# Mutations in a minibinder against a SnoaL-like protein

Target, a SnoaL-like domain-containing protein from Streptosporangiaceae: MPDVVDRLVDAMNAHDLDAVMRCYRPDAVLVGPEMESADPEEIASYFLQMWQGFPDLHVTLWEKLADGDSVAVELLATGTNTGPYLVVGGDVLEATGRIVHTRCSWFFTVADGLVASHRAYYDQLQIYAQLGLRLPLSFDPS

Starting binder, 65 residues: SVSYGPQSPRGVELFHLRIVERLARKLEEAERSGADPEEIRRLRQRLAYYTHLYKIARKVREAED

Here is the predicted structure of the unmutated complex.
Amino acid sequence: MPDVVDRLVDAMNAHDLDAVMRCYRPDAVLVGPEMESADPEEIASYFLQMWQGFPDLHVTLWEKLADGDSVAVELLATGTNTGPYLVVGGDVLEATGRIVHTRCSWFFTVADGLVASHRAYYDQLQIYAQLGLRLPLSFDPS
Amino acid sequence: SVSYGPQSPRGVELFHLRIVERLARKLEEAERSGADPEEIRRLRQRLAYYTHLYKIARKVREAED
């Protein structure tokens, strides 16, 4: 029986939102660098916005380690920026046509065979630089 | 039995509008009830974030209209 993390990766690469969402508990939390998604619609939004910015998004699993109910993965996310992409601070990047290759770490807790928590770590500055953005992106005193 | 349905531009727009409306209601209740200032700050940040996503989805839908 493929574990839930393997099923999630397959569903993401199929761009099958219903299959992705079946991997999560109803009370699951997904935390990325900019926002915590604390209900199913917010988790679904996380994947929808990624696919909107990168309709060819592909995840290549590099390493997976499991210990009890904890699973850690290292992966490479690749995609071409052919749709709108929300940048930190609220700006929207128009489709640049540029390719991103970003290393990610994901940490999961699994309960009853489903994802209970998902913490995603990746370098947003690397993504922005690959998309052609200069650093710093914006300084706002607020 | 939950299905997220087709991800048409209109569907994605309505999906995000629902999130925005829910968060706006949560924020109003937290402010009315005198909730912890940190909770109110987090709700404001979440509302702003999903409002940006809603606006993107609306723009995509409008480009197809």

The binder has an N-terminal loop and two helices. Its loop lies against target L17, D18 and M21. Helix 1 faces acidic target residues D39, E41 and E42 and continues past S45 and L48. Helix 2 runs across target M35, S37 and Q49 toward P84, L86 and V92.

All structures are modelled, and every effect comes from comparing computed interfaces, not from measurement. Mutations are always in the binder, and each variant is built on and compared with the incumbent, the best design so far.

## F15A/Y49V

With F15A/Y49V, predicted binding weakens. Both mutations remove an aromatic ring. In helix 1, F15 covers target E41, A44, S45 and L48, while alanine makes no lasting contact. In helix 2, Y49 rests on target M35 and L86 and hydrogen bonds to Q49, while valine only grazes M35. Either loss could explain the decline, and the starting design stays.

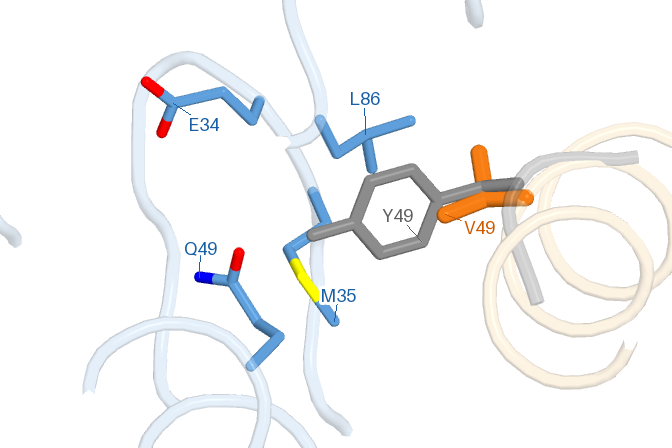
Y49V beside target E34, M35, Q49 and L86, with the old side chain gray, the new one orange and target residues blue. Here and below, any dashes link polar atoms that lie close in one sampled model; the text follows the consensus of the predictions, so the two can differ.

## G11D/A57F

Predicted affinity for the G11D/A57F variant goes up. In helix 2, A57 hardly reaches target Q52, but phenylalanine lies against L48, Q49 and Q52. Binder V12 and H16 also gain contact with target L48, and V60 with Q52. The ring probably helps by covering nonpolar surface. Position 11 has no stable contact either way, though aspartate could act indirectly. This variant becomes the incumbent.

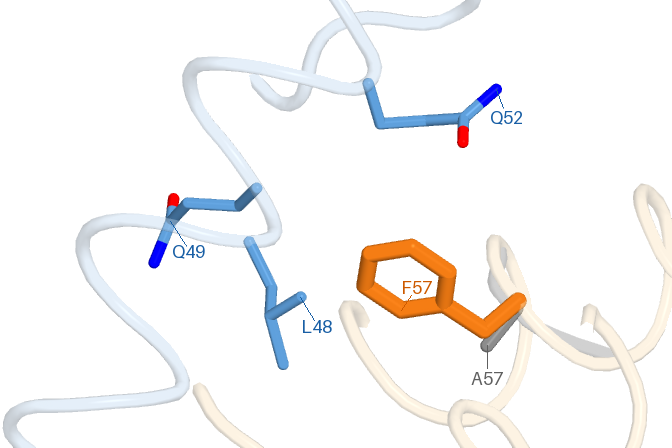
A57F with target L48, Q49 and Q52.

## S3D/V12T/H52D

With S3D/V12T/H52D in place, the binder is predicted to roughly match the incumbent. In the loop, D3 puts a negative charge near target D18, while binder Y4 gains contact with that residue. T12 loosens valine's hold on target L48, and D52 keeps histidine's contact with L86 but not G90. These changes may be minor or may offset one another. None is kept.

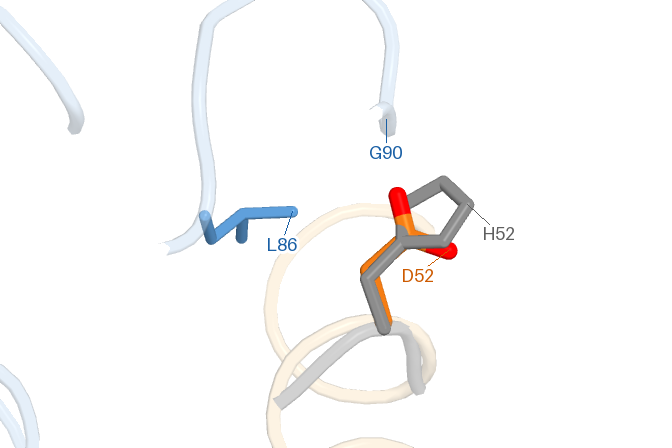
H52D with target L86 and G90.

## Y49F/I56P

With Y49F/I56P, modelled binding weakens sharply, and the binder cannot be placed reliably. Phenylalanine lacks the hydroxyl that likely links Y49 to target Q49. Proline replaces an isoleucine lying on target P84, L86 and V92, and cannot donate a helical backbone hydrogen bond. Distortion of helix 2 is a plausible cause, but the mutations are not separated.

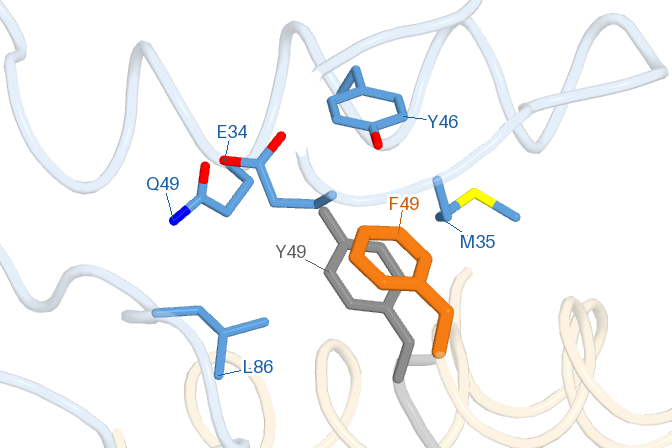
Y49F with target E34, M35, Y46, Q49 and L86.

## R22N/L23H/R46L/L53S

Predicted affinity for the R22N/L23H/R46L/L53S variant goes down. Binder R22 gives up salt bridges to target D39, E41 and E42, and R46 gives up its bridge to E42. H23 adds a hydrogen bond to target E42, and S53 adds one to Q49 while losing L86. These neutral bonds apparently cannot make up for the lost charge pairing and packing.

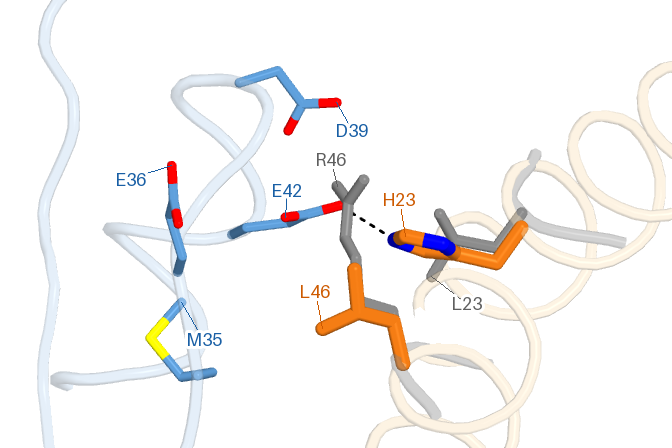
R46L and L23H with target M35, E36, D39 and E42.

## R22E/Y50G/K59E

With R22E/Y50G/K59E in place, the binder is predicted to fall far below the incumbent. Glutamate at binder position 22 abandons the acidic patch, and E59 brings a like charge near target E94. Glycine removes Y50's hydrogen bond to target S37 and its packing on E42, and may loosen helix 2. Binder K26 picks up a salt bridge to target D39, evidently too little compensation.

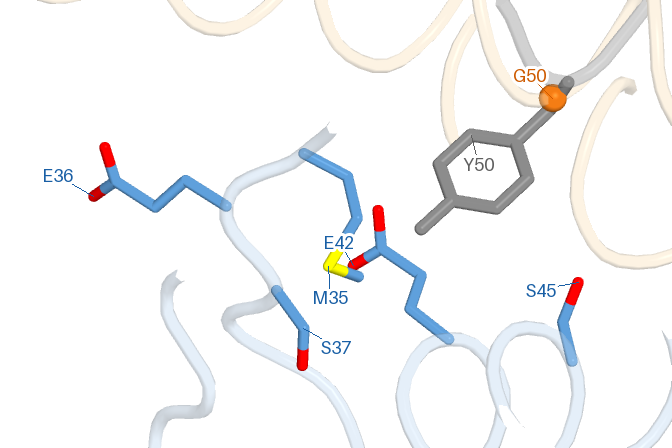
Y50G with target M35, E36, S37, E42 and S45.

## Q7R/R46H

With Q7R/R46H, predicted binding holds about steady. Arginine at loop position 7 loses glutamine's contact with target L17. H46 gives up the salt bridge to target E42 but still touches M35, and it hydrogen bonds to E42 and the E36 backbone. A suitably placed polar ring may therefore stand in for the charge here. The incumbent stays.

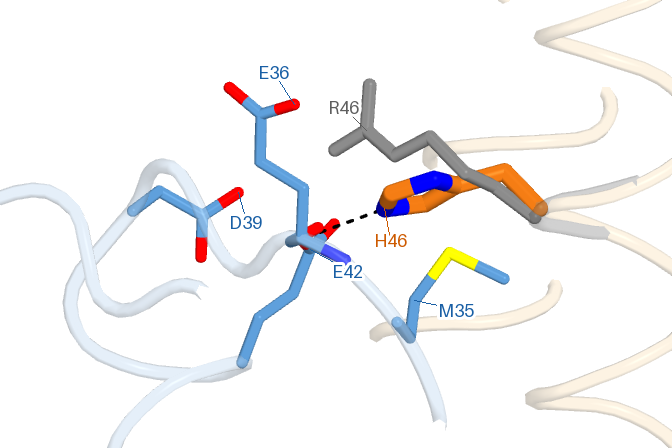
R46H with target M35, E36, D39 and E42.

## V12F/H52S

Predicted affinity for the V12F/H52S variant drops steeply. Despite its size, F12 only brushes target L48, where valine sits snugly. S52 keeps target L86 and loses G90, and binder Q7 leaves target L17. Similar contacts were lost at little cost in earlier variants, so they do not explain so large a drop.

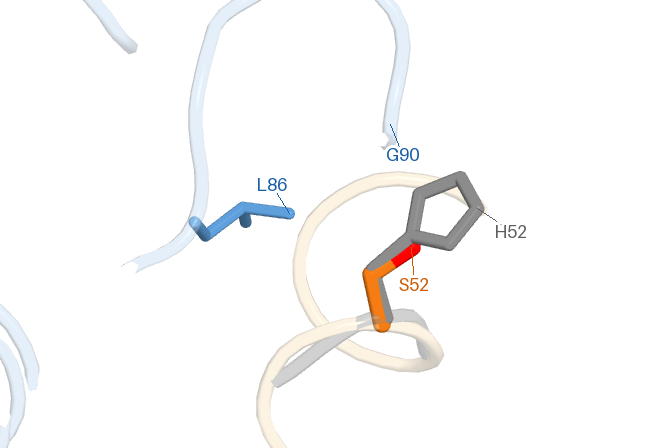
H52S with target L86 and G90.

## S3R/Y49H/F57H/K59L

With S3R/Y49H/F57H/K59L in place, the binder is predicted to trail the incumbent badly. H49 retains target M35 but loses E34, L86 and the hydrogen bond to Q49. H57 only skims target Q52, and binder V12 and H16 come off L48. R3 and L59 contribute little contact. Histidine seems too small or polar to replace one or both of the larger rings.

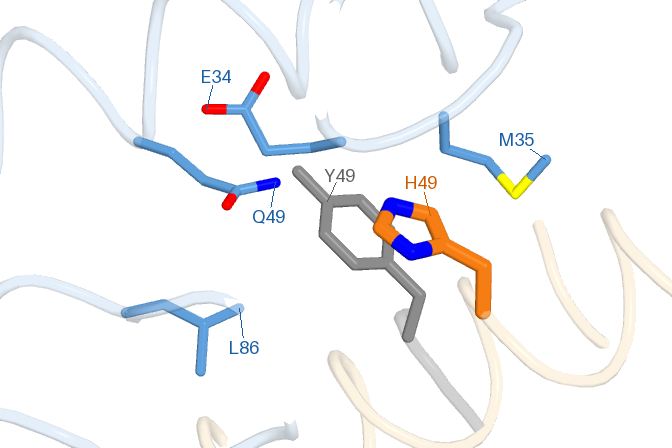
Y49H with target E34, M35, Q49 and L86.

## H16L/V60S

With H16L/V60S, computed binding weakens greatly, leaving no dependable bound structure. In the incumbent, H16 hydrogen bonds to target S45 and touches L48, while V60 lies against Q52. Leucine cannot make that hydrogen bond, and serine offers less nonpolar surface than valine. Which matters more is unresolved.

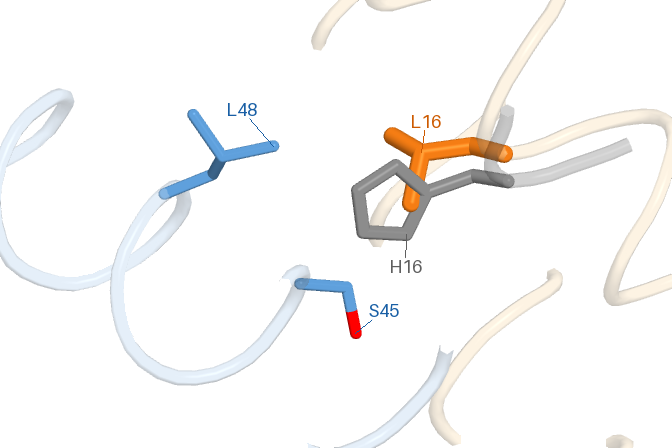
H16L with target S45 and L48.

## S3D/P6L/H52D

Predicted affinity for the S3D/P6L/H52D variant rises. L6 reaches target L17, where proline has no stable contact. D3 remains near the like charge of target D18 but now forms a salt bridge with target R22, and D52 holds L86. Binder K26 gains target D39, while Y4, Q7 and F15 each shed some packing.

The same aspartates gave no gain alongside V12T, which points to L6, the retained V12, or both. All three mutations are carried forward.

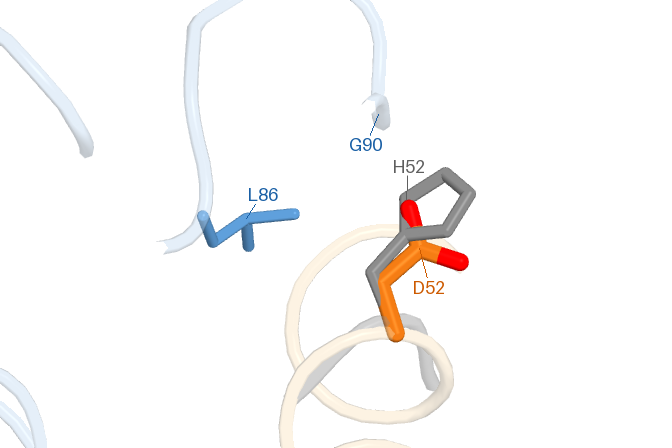
H52D with target L86 and G90.

## D3H/Y50G/L53Y

With D3H/Y50G/L53Y in place, the binder is predicted to underperform the incumbent. H3 trades the salt bridge with target R22 for a hydrogen bond to D18, and binder L6 leaves target L17. G50 again forfeits target S37 and E42. Y53 touches the same target Q49 and L86 as leucine, so its added bulk does not appear to replace the missing ring.

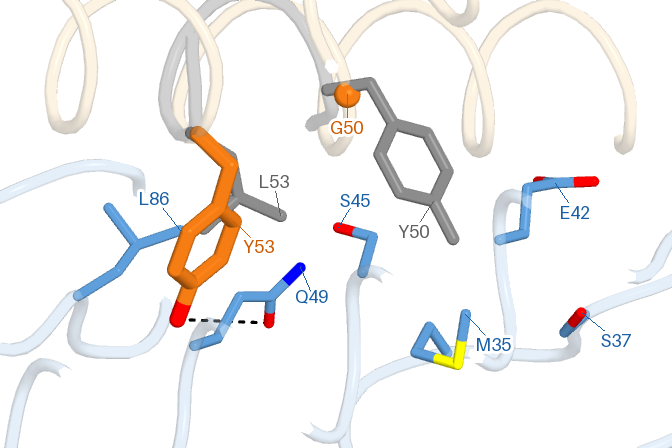
L53Y and Y50G with target M35, S37, E42, S45, Q49 and L86.

## F15K/Y50K/L53S

With F15K/Y50K/L53S, predicted binding weakens severely, and no trustworthy binding mode emerges. The mutations strip packing groups from both helices: F15 over target E41, A44 and L48, Y50 over E42, and L53 over Q49 and L86. Lysines might seem suited to the nearby acids, but charge probably cannot replace this much fitted surface.

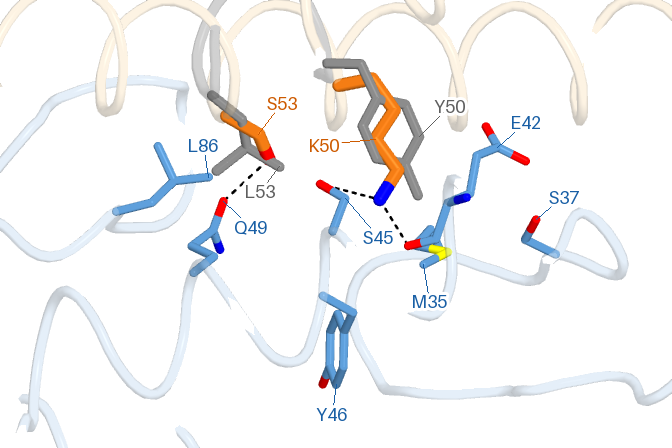
Y50K and L53S with target M35, S37, E42, S45, Y46, Q49 and L86.

## L6A/D11G/D52H/L53A

Predicted affinity for the L6A/D11G/D52H/L53A variant falls sharply. A6 only grazes target L17 and L48, and binder D3 and Y4 lose contacts with D18. H52 regains target G90, while A53 keeps Q49 but loses L86. G11 still makes no lasting contact, though glycine may destabilize helix 1. A loosened N-terminal region is one possible explanation.

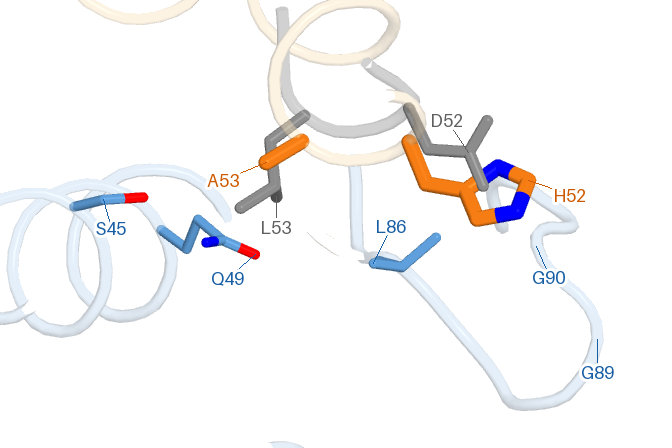
L53A and D52H with target S45, Q49, L86, G89 and G90.

## S1L/R46L

With S1L/R46L in place, the binder is predicted to lag behind the incumbent. L1 gains packing on target R22, and L46 on M35. However, R46's salt bridges to target D39 and E42 disappear, as does binder K26's bridge to D39. Leucine offers neither arginine's charge nor histidine's hydrogen bonds, the likely reason it suits position 46 poorly.

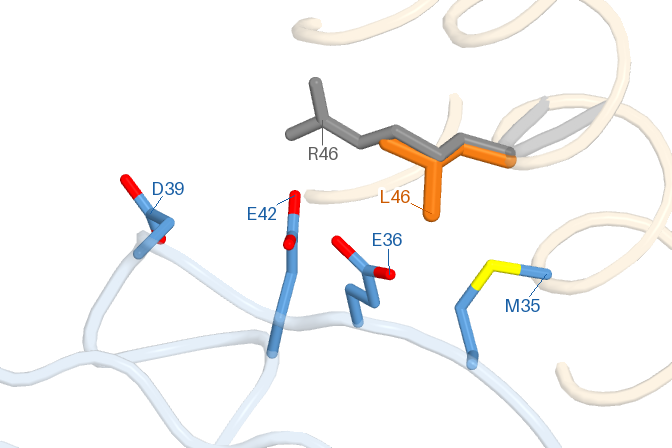
R46L with target M35, E36, D39 and E42.

## R22S/D52N/F57R

With R22S/D52N/F57R, modelled binding weakens. Serine at binder position 22 loses all pairing with target D39, E41 and E42, while N52 keeps L86. R57 still lies on target L48 and Q52 and hydrogen bonds to both, but loses Q49. Binder L6 and H16 also lose packing. The missing salt bridges are a likely cost, although the loss of F57 may contribute.

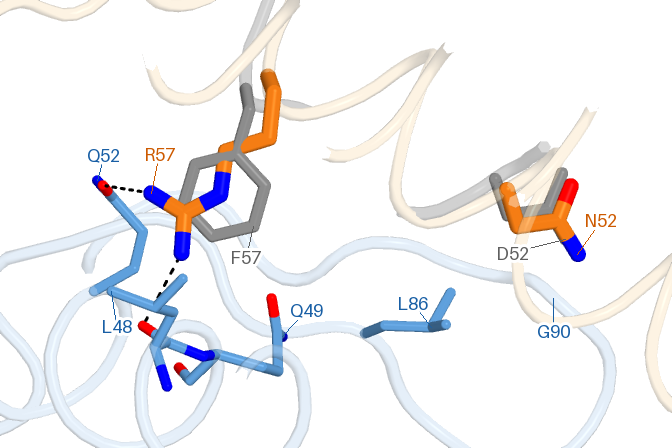
F57R and D52N with target L48, Q49, Q52, L86 and G90.

## D3Q/Y4S/R46W

Predicted affinity for the D3Q/Y4S/R46W variant goes down. Q3 loses the salt bridge to target R22, and S4 lacks tyrosine's packing on L17 and M21 and its backbone hydrogen bond to D18. W46 covers target M35 and E36 and bonds to the E36 backbone, but gives up D39 and E42. The new surface apparently does not offset these losses.

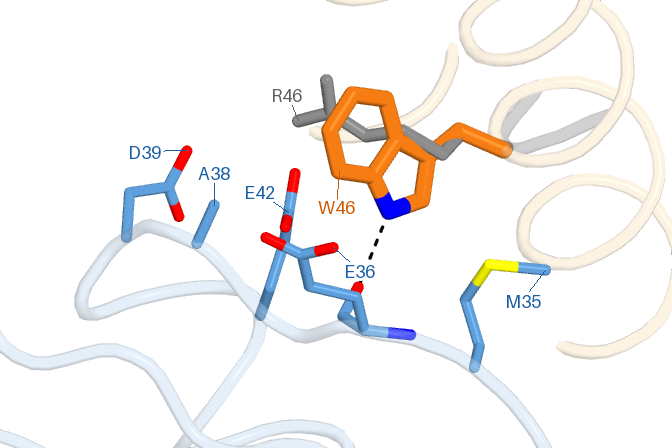
R46W with target M35, E36, A38, D39 and E42.

## L53A/K55R/I56L/E64A

With L53A/K55R/I56L/E64A in place, the binder is predicted to outperform the incumbent. A53 makes only light contact, and L56 keeps target P84 and V92 but loses L86. R55 and A64 have no stable target contact. Elsewhere, binder Y50 gains a hydrogen bond to the target E42 backbone, I19 gains packing on E42, and L6 moves from target L17 to L48.

The smaller residue at 53 may let the helices settle differently, but L53A also appeared in a much poorer variant, and no mutation is isolated. All four are kept.

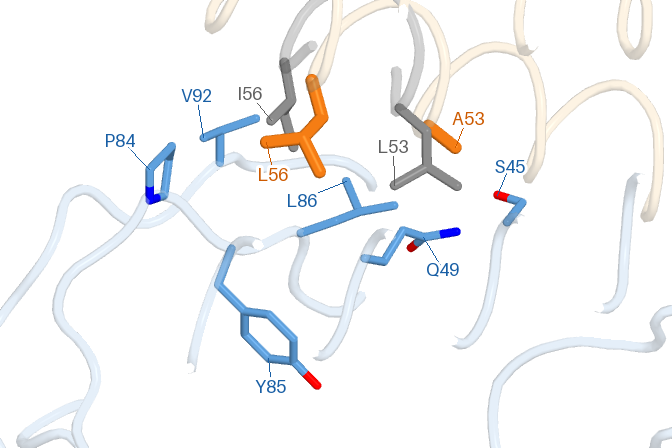
I56L and L53A with target S45, Q49, P84, Y85, L86 and V92.

## The resulting design

The best design overall carries S3D/P6L/G11D/H52D/L53A/K55R/I56L/A57F/E64A. Its interface is modelled with confidence, and it is predicted to bind far better than the starting design.

Final sequence: SVDYGLQSPRDVELFHLRIVERLARKLEEAERSGADPEEIRRLRQRLAYYTDAYRLFRKVREAAD

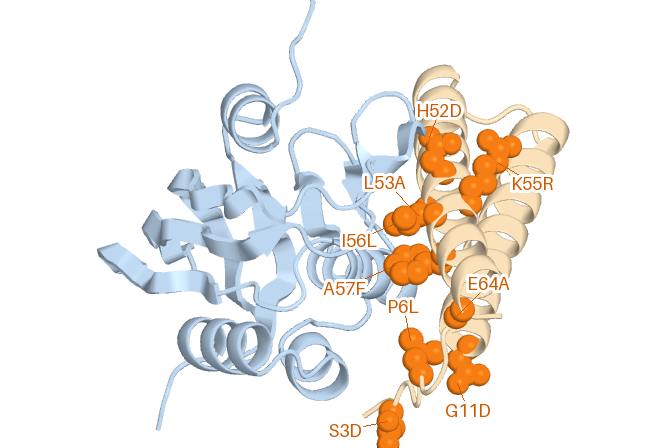
The final complex, with the target pale blue, the binder pale orange and side chains that differ from the start as orange spheres.

## What this target wants

The predictions favor positive charge facing target D39, E41 and E42, supplied by binder R22, K26 and R46. Every variant replacing binder R22 fares worse. At position 46, histidine appears tolerated, whereas leucine and tryptophan occur only in poorer variants. Binder K59 adds a salt bridge to target E94.

They also favor large aromatic side chains: binder F15 over target A44 and L48, and F57 over L48, Q49 and Q52. Binder Y49 and Y50 combine packing with hydrogen bonds to target Q49 and S37, respectively, and H16 provides a polar partner for S45.

At the edges, the predictions favor nonpolar contact from binder Y4 on target L17 and M21, L6 near L17 or L48, L56 on P84 and V92, and V60 on Q52. Positions 52 and 53 can be aspartate and alanine, depending on the surrounding sequence.

The changes to avoid are shrinking the aromatic anchors, placing acids opposite the acidic patch or target E94, and putting glycine or proline in helix 2. Because every variant combines mutations, these preferences are inferences from the predictions, strongest where a pattern repeats.